Glu142 stands out on this face of the target: an acidic residue on a helix, with the small, apolar Ala143 and Ala146 close by in sequence and the aromatic Tyr147 just beyond. The target is Csm2, a protein of the CRISPR system, here from Eubacteriales. Its binding site is built from helices and also offers Tyr39, Asp41, Glu44, Arg65, Tyr75, Arg139, Arg149 and Tyr150. The structures and binding outcomes described here are all computed; none is measured.

The target's sequence: MKKAGLIKDEAPKPAAAPAPRAPAAAPPQQALPVLGDDYVDQAEQVIRDFSQEKNFRFFTTSKIRNILSMVSDLYSQVTLNNTGTLTADMQDSLRSMRVRLVYECGRERAVNDFVQRAQLLPYLQGIGNDRQKFLRFARYMEALVAYHRYHGGKD

The binder is a 74-residue minibinder with three helices. In the starting model, helix 1 sets Tyr7 against the target's Glu142 and places charged residues near the target's Asp41, Glu44 and Arg139. Helix 3 lays Leu60, Ile61 and Phe64 against target residues that include Leu68, Val71 and Val145. Helix 2 makes just one contact, a backbone hydrogen bond from Leu42 to the target's Arg149.

The starting binder's sequence: ESARELYRRLARMRDRFEERGSVSEEEKREYLRVYSEALRALREEEDDDDDDEEEEDLKLIFQFFDHFYDAFFQ

Each mutant below is compared with the parent sequence, meaning the best design so far. A mutant predicted to bind better becomes the new parent; otherwise the parent stays as it is.

Q: True or false: with E18D + V34L + D57L + H67D, the binder no longer binds the target as well as the parent sequence.
A: True; it is predicted to bind far less well, and the parent stays. In helix 3, Asp57 bridges the target's Arg65 and hydrogen-bonds to Thr61. Leu57 only packs against these two and Val145, so the lost charge pairing is one possible cost. The other swaps look milder: Asp18 keeps the salt bridge to Arg139, Asp67 keeps Tyr75 and Ser76 and adds a hydrogen bond to Ser76, and residue 34 has no steady target contact either way. Elsewhere, the binder's Gln63 loses its hydrogen bond to Ser72. With four swaps made together, none can be singled out.

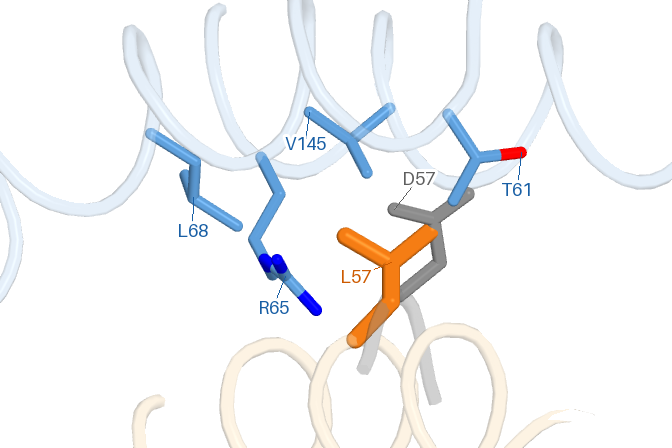
Close-up of D57L, with the old side chain in gray, the new one in orange and the target's Thr61, Arg65, Leu68 and Val145 in blue. Here and below, any dashes link polar atoms that lie close in one sampled model; a bond that most other predictions lack is treated as absent in the text.

Q: Determine whether the D57V + I61D mutant retains, exceeds, or falls short of the binding of the parent sequence.
A: Falls short of it, by a large predicted margin, so the parent is unchanged. Both residues sit in helix 3. Asp57 makes the contacts already described, and Ile61 packs against the target's Val145 and Ala146. The mutant's model doesn't settle on a reliable arrangement, so no new contacts can be read. Asp61 would put a negative charge beside two apolar residues, a likely penalty, but Val57 arrives with it and the two effects can't be separated.

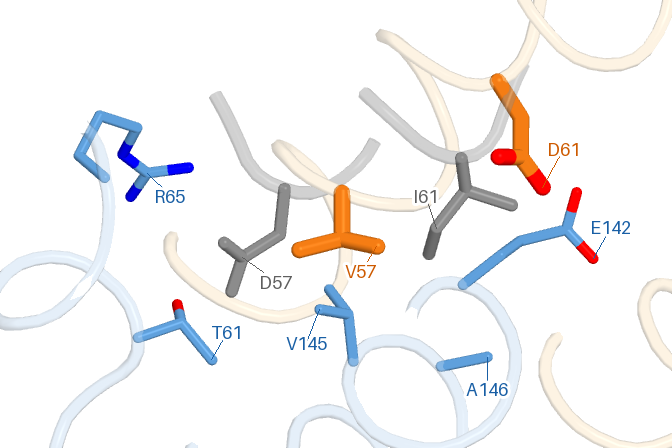
Close-up of D57V and I61D, laid onto the earlier design's pose, with the target's Thr61, Arg65, Glu142, Val145 and Ala146.

Q: Should I expect V34L + E54S + E56K + H67V to boost binding?
A: Yes, a boost is predicted, and this mutant becomes the parent. In helix 3, Val67 keeps His67's packing on the target's Tyr75 and Ser76 and adds Thr79. Ser54 gives up Glu54's salt bridge to Arg149 but makes a backbone hydrogen bond to the same residue. Lys56 still packs on Arg65 despite the matching charge, while the binder's Glu53 now bridges Arg65. Asp57 loses its contacts with Thr61 and Val145. Leu34 again has no steady target contact. The apolar Val67 may suit its neighbors better than histidine does, but the gain belongs to the group.

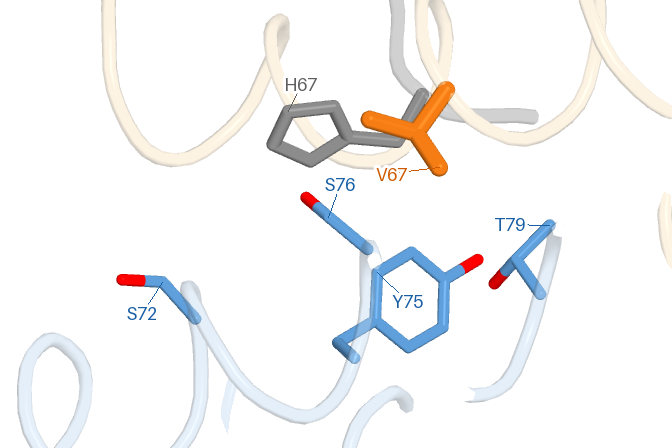
Close-up of H67V, with the target's Ser72, Tyr75, Ser76 and Thr79.

Q: True or false: with D57A + L58V, the binder no longer binds the target as well as the parent sequence.
A: False; it is predicted to bind better, and it becomes the parent. Ala57 loses Asp57's salt bridge to the target's Arg65 but still packs against it. Val58, next along helix 3, packs on Arg149, which Leu58 only grazes. Glu53 adds packing on Ser62, while Asp15 in helix 1 loses its salt bridge to Arg139. Because Glu53 already bridges Arg65, the charge at position 57 may have become dispensable. The pair is tried only together, so the credit is shared.

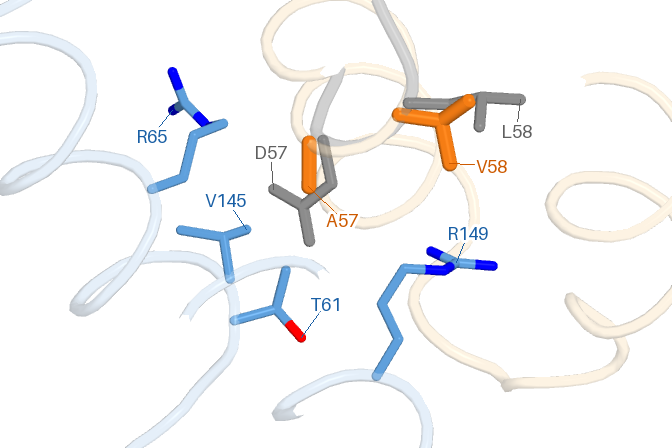
Close-up of D57A and L58V, with the target's Thr61, Arg65, Val145 and Arg149.

Q: Determine whether the E18T + V58L mutant retains, exceeds, or falls short of the binding of the parent sequence.
A: Falls short of it, with a large predicted loss; the parent stays. Glu18, in helix 1, forms a salt bridge with the target's Arg139, and Val58, in helix 3, packs on Arg149. The mutant's pose is too uncertain to show what replaces these contacts. Threonine has no charge to pair with Arg139, which may explain part of the loss. The return to leucine at 58 could also contribute.

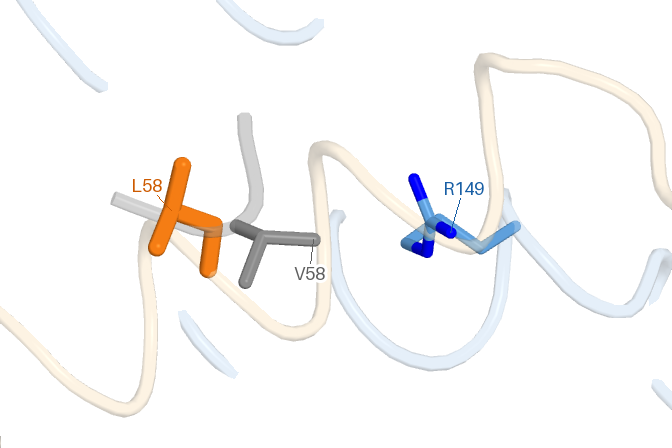
Close-up of V58L, laid onto the earlier design's pose, with the target's Arg149.

Q: Should I expect S54G + F64W + F65L + F68H to boost binding?
A: No, expect a steep decline, according to the prediction; the parent is kept. All four residues are in helix 3. Phe64 has the broadest contacts, reaching the target's Leu68, Val71, Ser72, Tyr75, Ala138 and Glu142. Phe65 packs on Glu142, Phe68 has only marginal contact, and Ser54 makes its backbone hydrogen bond to Arg149. No dependable pose emerges for the mutant. Tryptophan is larger than phenylalanine and may not fit among so many neighbors, though three other swaps share the blame.

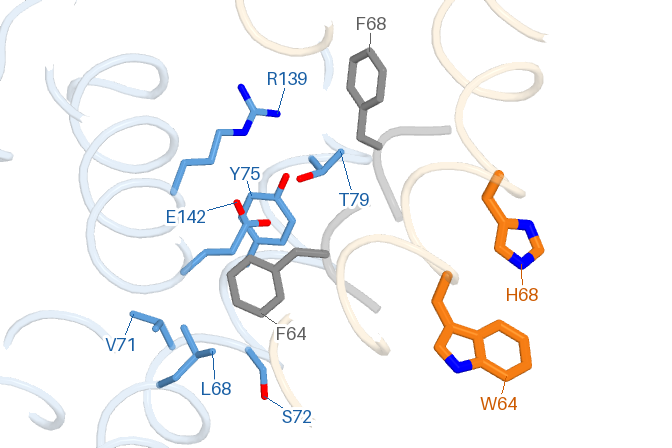
Close-up of F64W and F68H, laid onto the earlier design's pose, with the target's Leu68, Val71, Ser72, Tyr75, Thr79, Arg139 and Glu142.

Q: True or false: with R4E + L32K, the binder no longer binds the target as well as the parent sequence.
A: False; it is predicted to bind about as well, which isn't enough to replace the parent. In helix 1, Arg4 bridges the target's Glu44 and packs on Tyr147. Glu4 instead sits near Glu44 with the same charge, yet it packs on both Tyr147 and Tyr150. Residue 32, in helix 2, has no steady target contact before or after. Ser54 gains a hydrogen bond to Arg149, while Arg12 loses its salt bridge to Asp41. The tyrosine packing may offset the lost charge pairing.

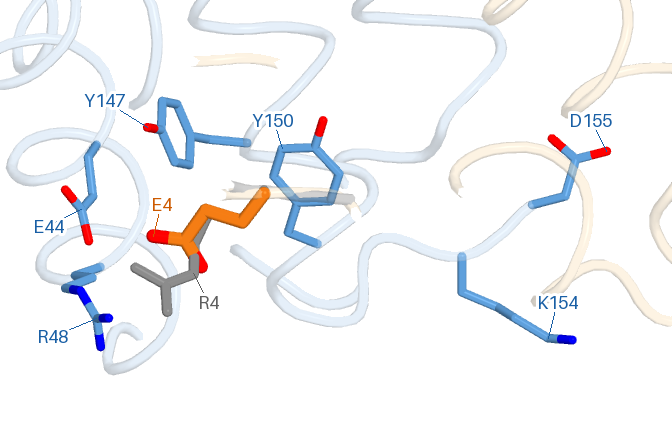
Close-up of R4E, with the target's Glu44, Arg48, Tyr147, Tyr150, Lys154 and Asp155.

Q: Determine whether the K56F + A71V mutant retains, exceeds, or falls short of the binding of the parent sequence.
A: Falls short of it, far short by prediction, and the parent stands. Lys56 packs on the target's Arg65, and Ala71, near the end of helix 3, packs on Thr79. The model gives no trustworthy placement for Phe56 or Val71. Both new side chains are apolar, and valine is bulkier than alanine, so crowding near Thr79 is possible. The contacts can't show which swap does the harm.

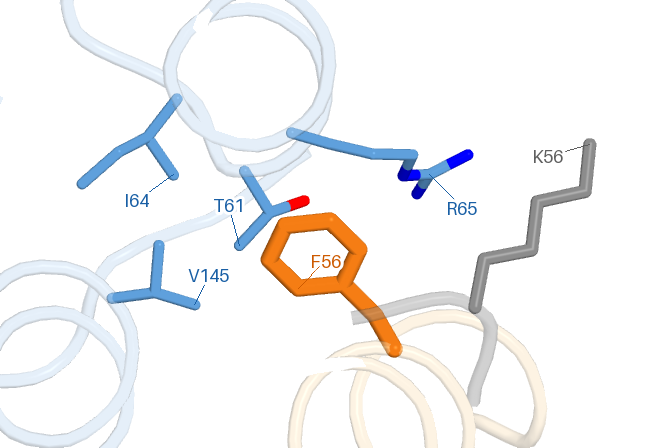
Close-up of K56F, with the target's Thr61, Ile64, Arg65 and Val145.

Q: Should I expect R20Q + L42G to boost binding?
A: Yes, a boost is predicted, and this mutant becomes the parent. Leu42, in helix 2, packs on the target's Tyr150 and makes a backbone hydrogen bond to Arg149. Gly42 loses the packing but keeps the hydrogen bond, as it can, since the side chain plays no part in it. Tyr7 in helix 1 now packs on Tyr150. Residue 20 has no steady target contact in either version. These contacts don't really explain the improvement, and the two swaps aren't separated.

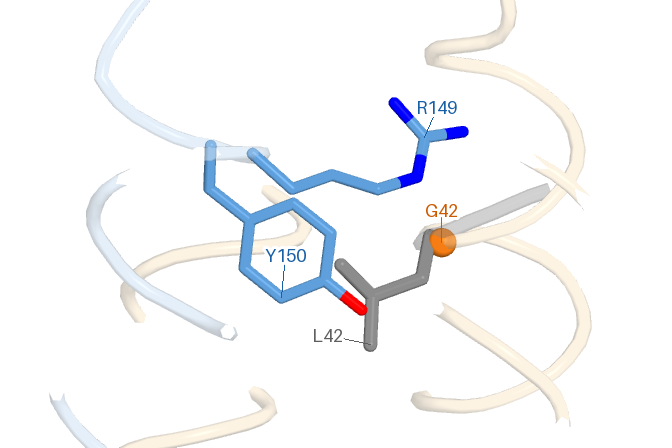
Close-up of L42G, with the target's Arg149 and Tyr150.

Q: True or false: with R4K + Y7M + E45K + A71K, the binder no longer binds the target as well as the parent sequence.
A: True; the predicted loss is large, and the parent stays. Tyr7 is a hub of helix 1: it hydrogen-bonds to the target's Glu142 and to the backbone of Ala143, and it packs on both, as well as on Ala146, Tyr147 and Tyr150. Arg4 bridges Glu44, Glu45 makes a backbone hydrogen bond to Arg149, and Ala71 packs on Thr79. The mutant's own contacts can't be read with confidence. Methionine lacks tyrosine's ring and hydroxyl, a plausible cost, but the other three swaps remain possible culprits.

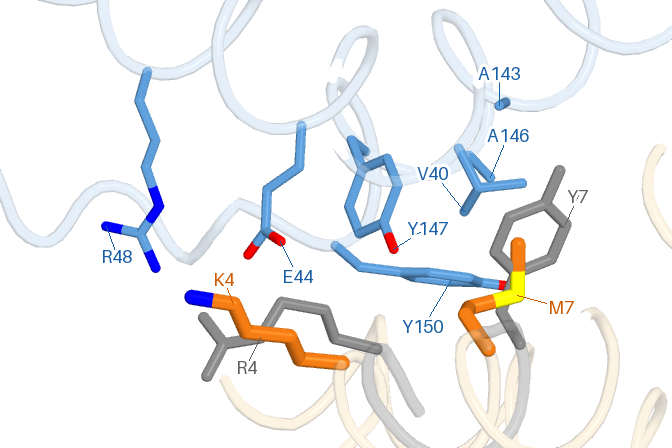
Close-up of Y7M and R4K, laid onto the earlier design's pose, with the target's Val40, Glu44, Arg48, Ala143, Ala146, Tyr147 and Tyr150.

Q: Determine whether the R12S + D15G mutant retains, exceeds, or falls short of the binding of the parent sequence.
A: Falls short of it, with a large predicted drop; the parent is unchanged. Both residues are in helix 1. Arg12 forms a salt bridge with the target's Asp41, and Asp15 hydrogen-bonds to Tyr39 and packs on it. The model offers no firm view of the new interface. Neither serine nor glycine carries a charge, so both swaps remove polar partners at this edge, which probably hurts. Their separate shares are unknown.

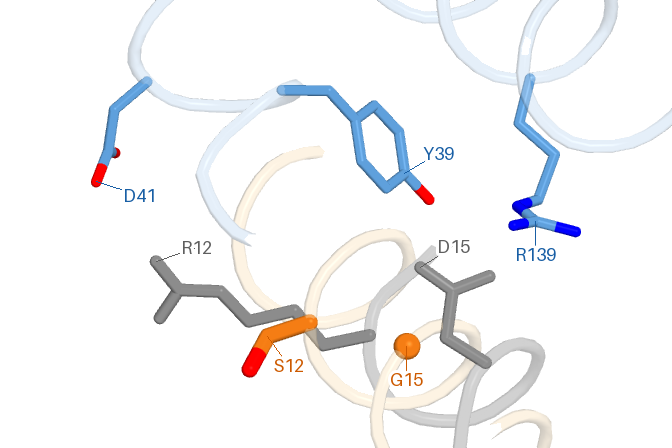
Close-up of D15G and R12S, with the target's Tyr39, Asp41 and Arg139.

Q: Should I expect R4E + E46A to boost binding?
A: No, expect essentially no change in predicted binding; the parent is kept. Glu4 loses the salt bridge to the target's Glu44 and now faces it with a like charge, but it still packs on Tyr147 and Tyr150. Residue 46 lies in a loop and makes only slight contact with Arg149, as glutamate or as alanine. Elsewhere, the binder's Asp49 gains a salt bridge to Arg149, and Tyr7 loses its packing on Tyr147. Gains and losses may roughly cancel.

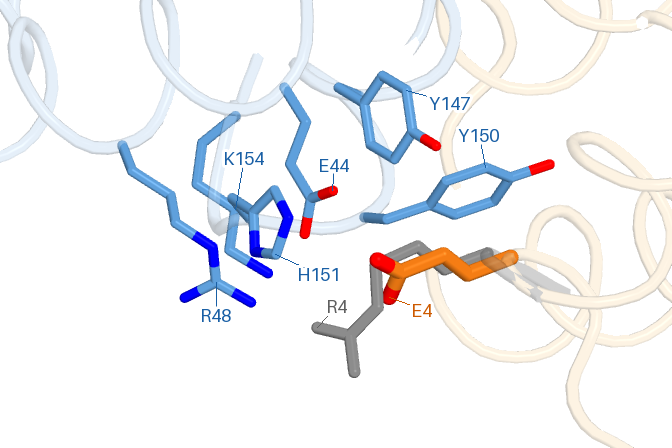
Close-up of R4E, with the target's Glu44, Arg48, Tyr147, Tyr150, His151 and Lys154.

Q: True or false: with S2T + R4E, the binder no longer binds the target as well as the parent sequence.
A: False; predicted binding is about equal, so the parent stays. Glu4 again trades the bridge to the target's Glu44 for a like-charge approach while keeping Tyr147 and Tyr150, and here it also hydrogen-bonds to His151. Residue 2, before helix 1, has no steady target contact in either form. Ser54 gains packing on Arg149. The retained packing and the new hydrogen bond may make up for the lost bridge.

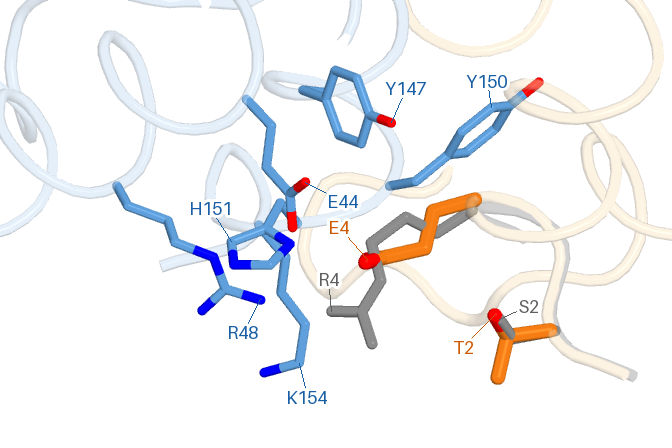
Close-up of R4E and S2T, with the target's Glu44, Arg48, Tyr147, Tyr150, His151 and Lys154.

Q: Determine whether the A11V + E53D + I61L + F64Y mutant retains, exceeds, or falls short of the binding of the parent sequence.
A: Falls short of it, and the predicted gap is large; the parent remains. Ala11, in helix 1, just brushes the target's Val40. In helix 3, Glu53 bridges Arg65 and packs on Thr61 and Ser62, Ile61 packs on Val145 and Ala146, and Phe64 has its wide set of contacts. The mutant lacks a reliable pose. Tyr64 would bring a polar hydroxyl close to several apolar residues, which may be unfavorable, but even conservative swaps are hard to judge four at a time.

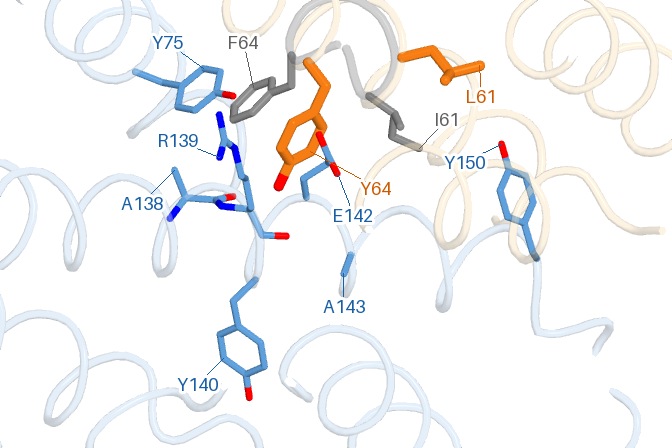
Close-up of F64Y and I61L, laid onto the earlier design's pose, with the target's Tyr75, Ala138, Arg139, Tyr140, Glu142, Ala143 and Tyr150.

Q: Should I expect R12E + F68Y to boost binding?
A: No, expect a decline, and a large one by prediction; the parent is retained. Arg12 pairs with the target's Asp41, whereas Glu12 would bring a second negative charge there, so repulsion is a reasonable suspicion. Phe68, in helix 3, touches Tyr75, Thr79 and Arg139 only lightly. The modelled complex is too unsure to reveal the new contacts, and a contribution from Tyr68 can't be excluded.

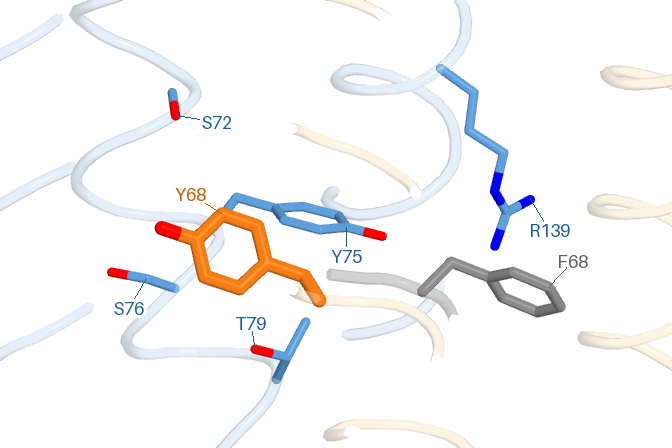
Close-up of F68Y, with the target's Ser72, Tyr75, Ser76, Thr79 and Arg139.

Q: True or false: with A3S + E45L + E46D + F64Y, the binder no longer binds the target as well as the parent sequence.
A: True; it is predicted to bind much less well, and the parent stays. Ala3, in helix 1, packs on the target's Tyr150. Glu45 contacts Arg149 through its backbone, and Glu46 barely reaches that residue. Phe64 has by far the most contacts of the four. The interface isn't resolved well enough to follow any of them into the mutant. Tyrosine's added polarity at 64 is again a candidate cause, not an isolated one.

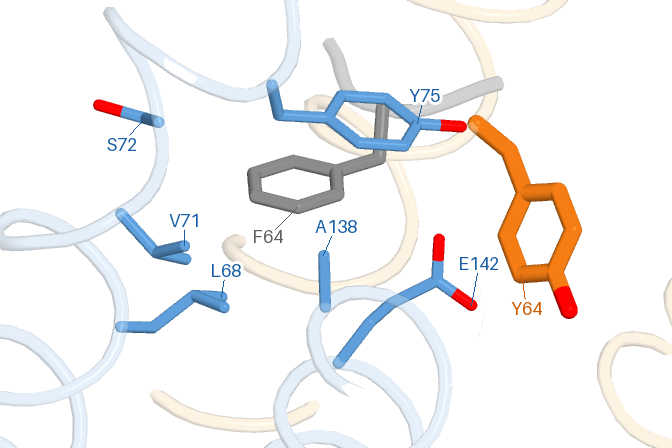
Close-up of F64Y, laid onto the earlier design's pose, with the target's Leu68, Val71, Ser72, Tyr75, Ala138 and Glu142.

Q: Determine whether the R12S + E46R + F62E + F64I mutant retains, exceeds, or falls short of the binding of the parent sequence.
A: Falls short of it, again by a wide predicted margin, and the parent is kept. Ser12 can't form Arg12's salt bridge with the target's Asp41. Isoleucine at 64 is apolar but lacks the aromatic ring that phenylalanine sets against Leu68, Val71, Ser72, Tyr75, Ala138 and Glu142. Glu46 and Phe62 make only faint contact, with Arg149 and Tyr150 respectively. No convincing pose forms, so losing the ring is just one likely cost among four swaps.

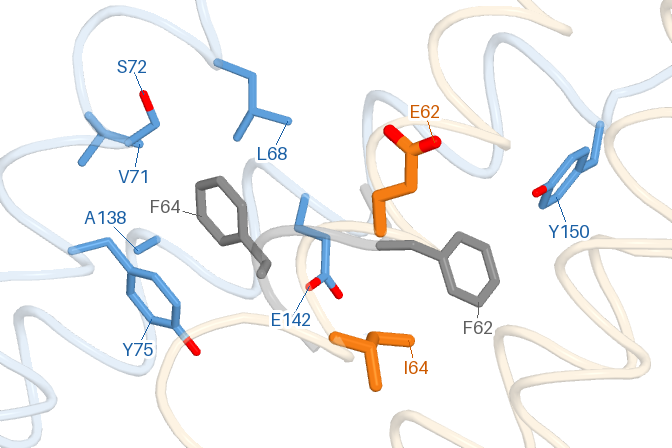
Close-up of F64I and F62E, laid onto the earlier design's pose, with the target's Leu68, Val71, Ser72, Tyr75, Ala138, Glu142 and Tyr150.

The overall best is therefore the parent set by R20Q + L42G. It differs from the starting binder by R20Q, V34L, L42G, E54S, E56K, D57A, L58V and H67V, and it is predicted to bind far better than the start.

The final binder's sequence: ESARELYRRLARMRDRFEEQGSVSEEEKREYLRLYSEALRAGREEEDDDDDDESEKAVKLIFQFFDVFYDAFFQ

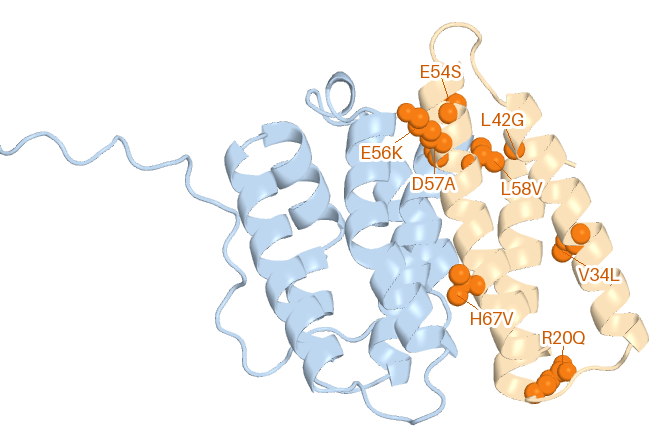
The whole final complex, with the target in pale blue, the binder in pale orange and the side chains that differ from the start shown as orange spheres.

What does this target want from a binder? The predictions favor an aromatic, hydrogen-bonding residue at position 7, where tyrosine meets Glu142 and its neighbors, and phenylalanine at 64. Tryptophan, tyrosine and isoleucine at 64 all appear only in mutants with large predicted losses, though always beside other swaps. Ile61 suits the apolar Val145 and Ala146, and a charge there looks risky.

Around this core, the predictions favor matched charges: Arg12 toward Asp41, Glu18 toward Arg139 and Glu53 toward Arg65. These pairings aren't absolute. The bridge from Arg12 disappears in one mutant with unchanged predicted binding, and E18D keeps its bridge within a mutant that does far worse. Position 4 is the most tolerant contact tested: arginine and glutamate come out about equal in three pairings, perhaps because both pack on the target's tyrosines.

Small or modest side chains fit the best design at several places: alanine at 57 and 71, valine at 58 and 67, and glycine at 42, where the backbone does the bonding. Larger residues at 57 and 71 occur only in mutants predicted to do far worse. It seems wise to avoid bulk at those two positions, acid at 67 and like charge facing Asp41. Most of these lessons come from combined swaps, so each is a lead to test one swap at a time.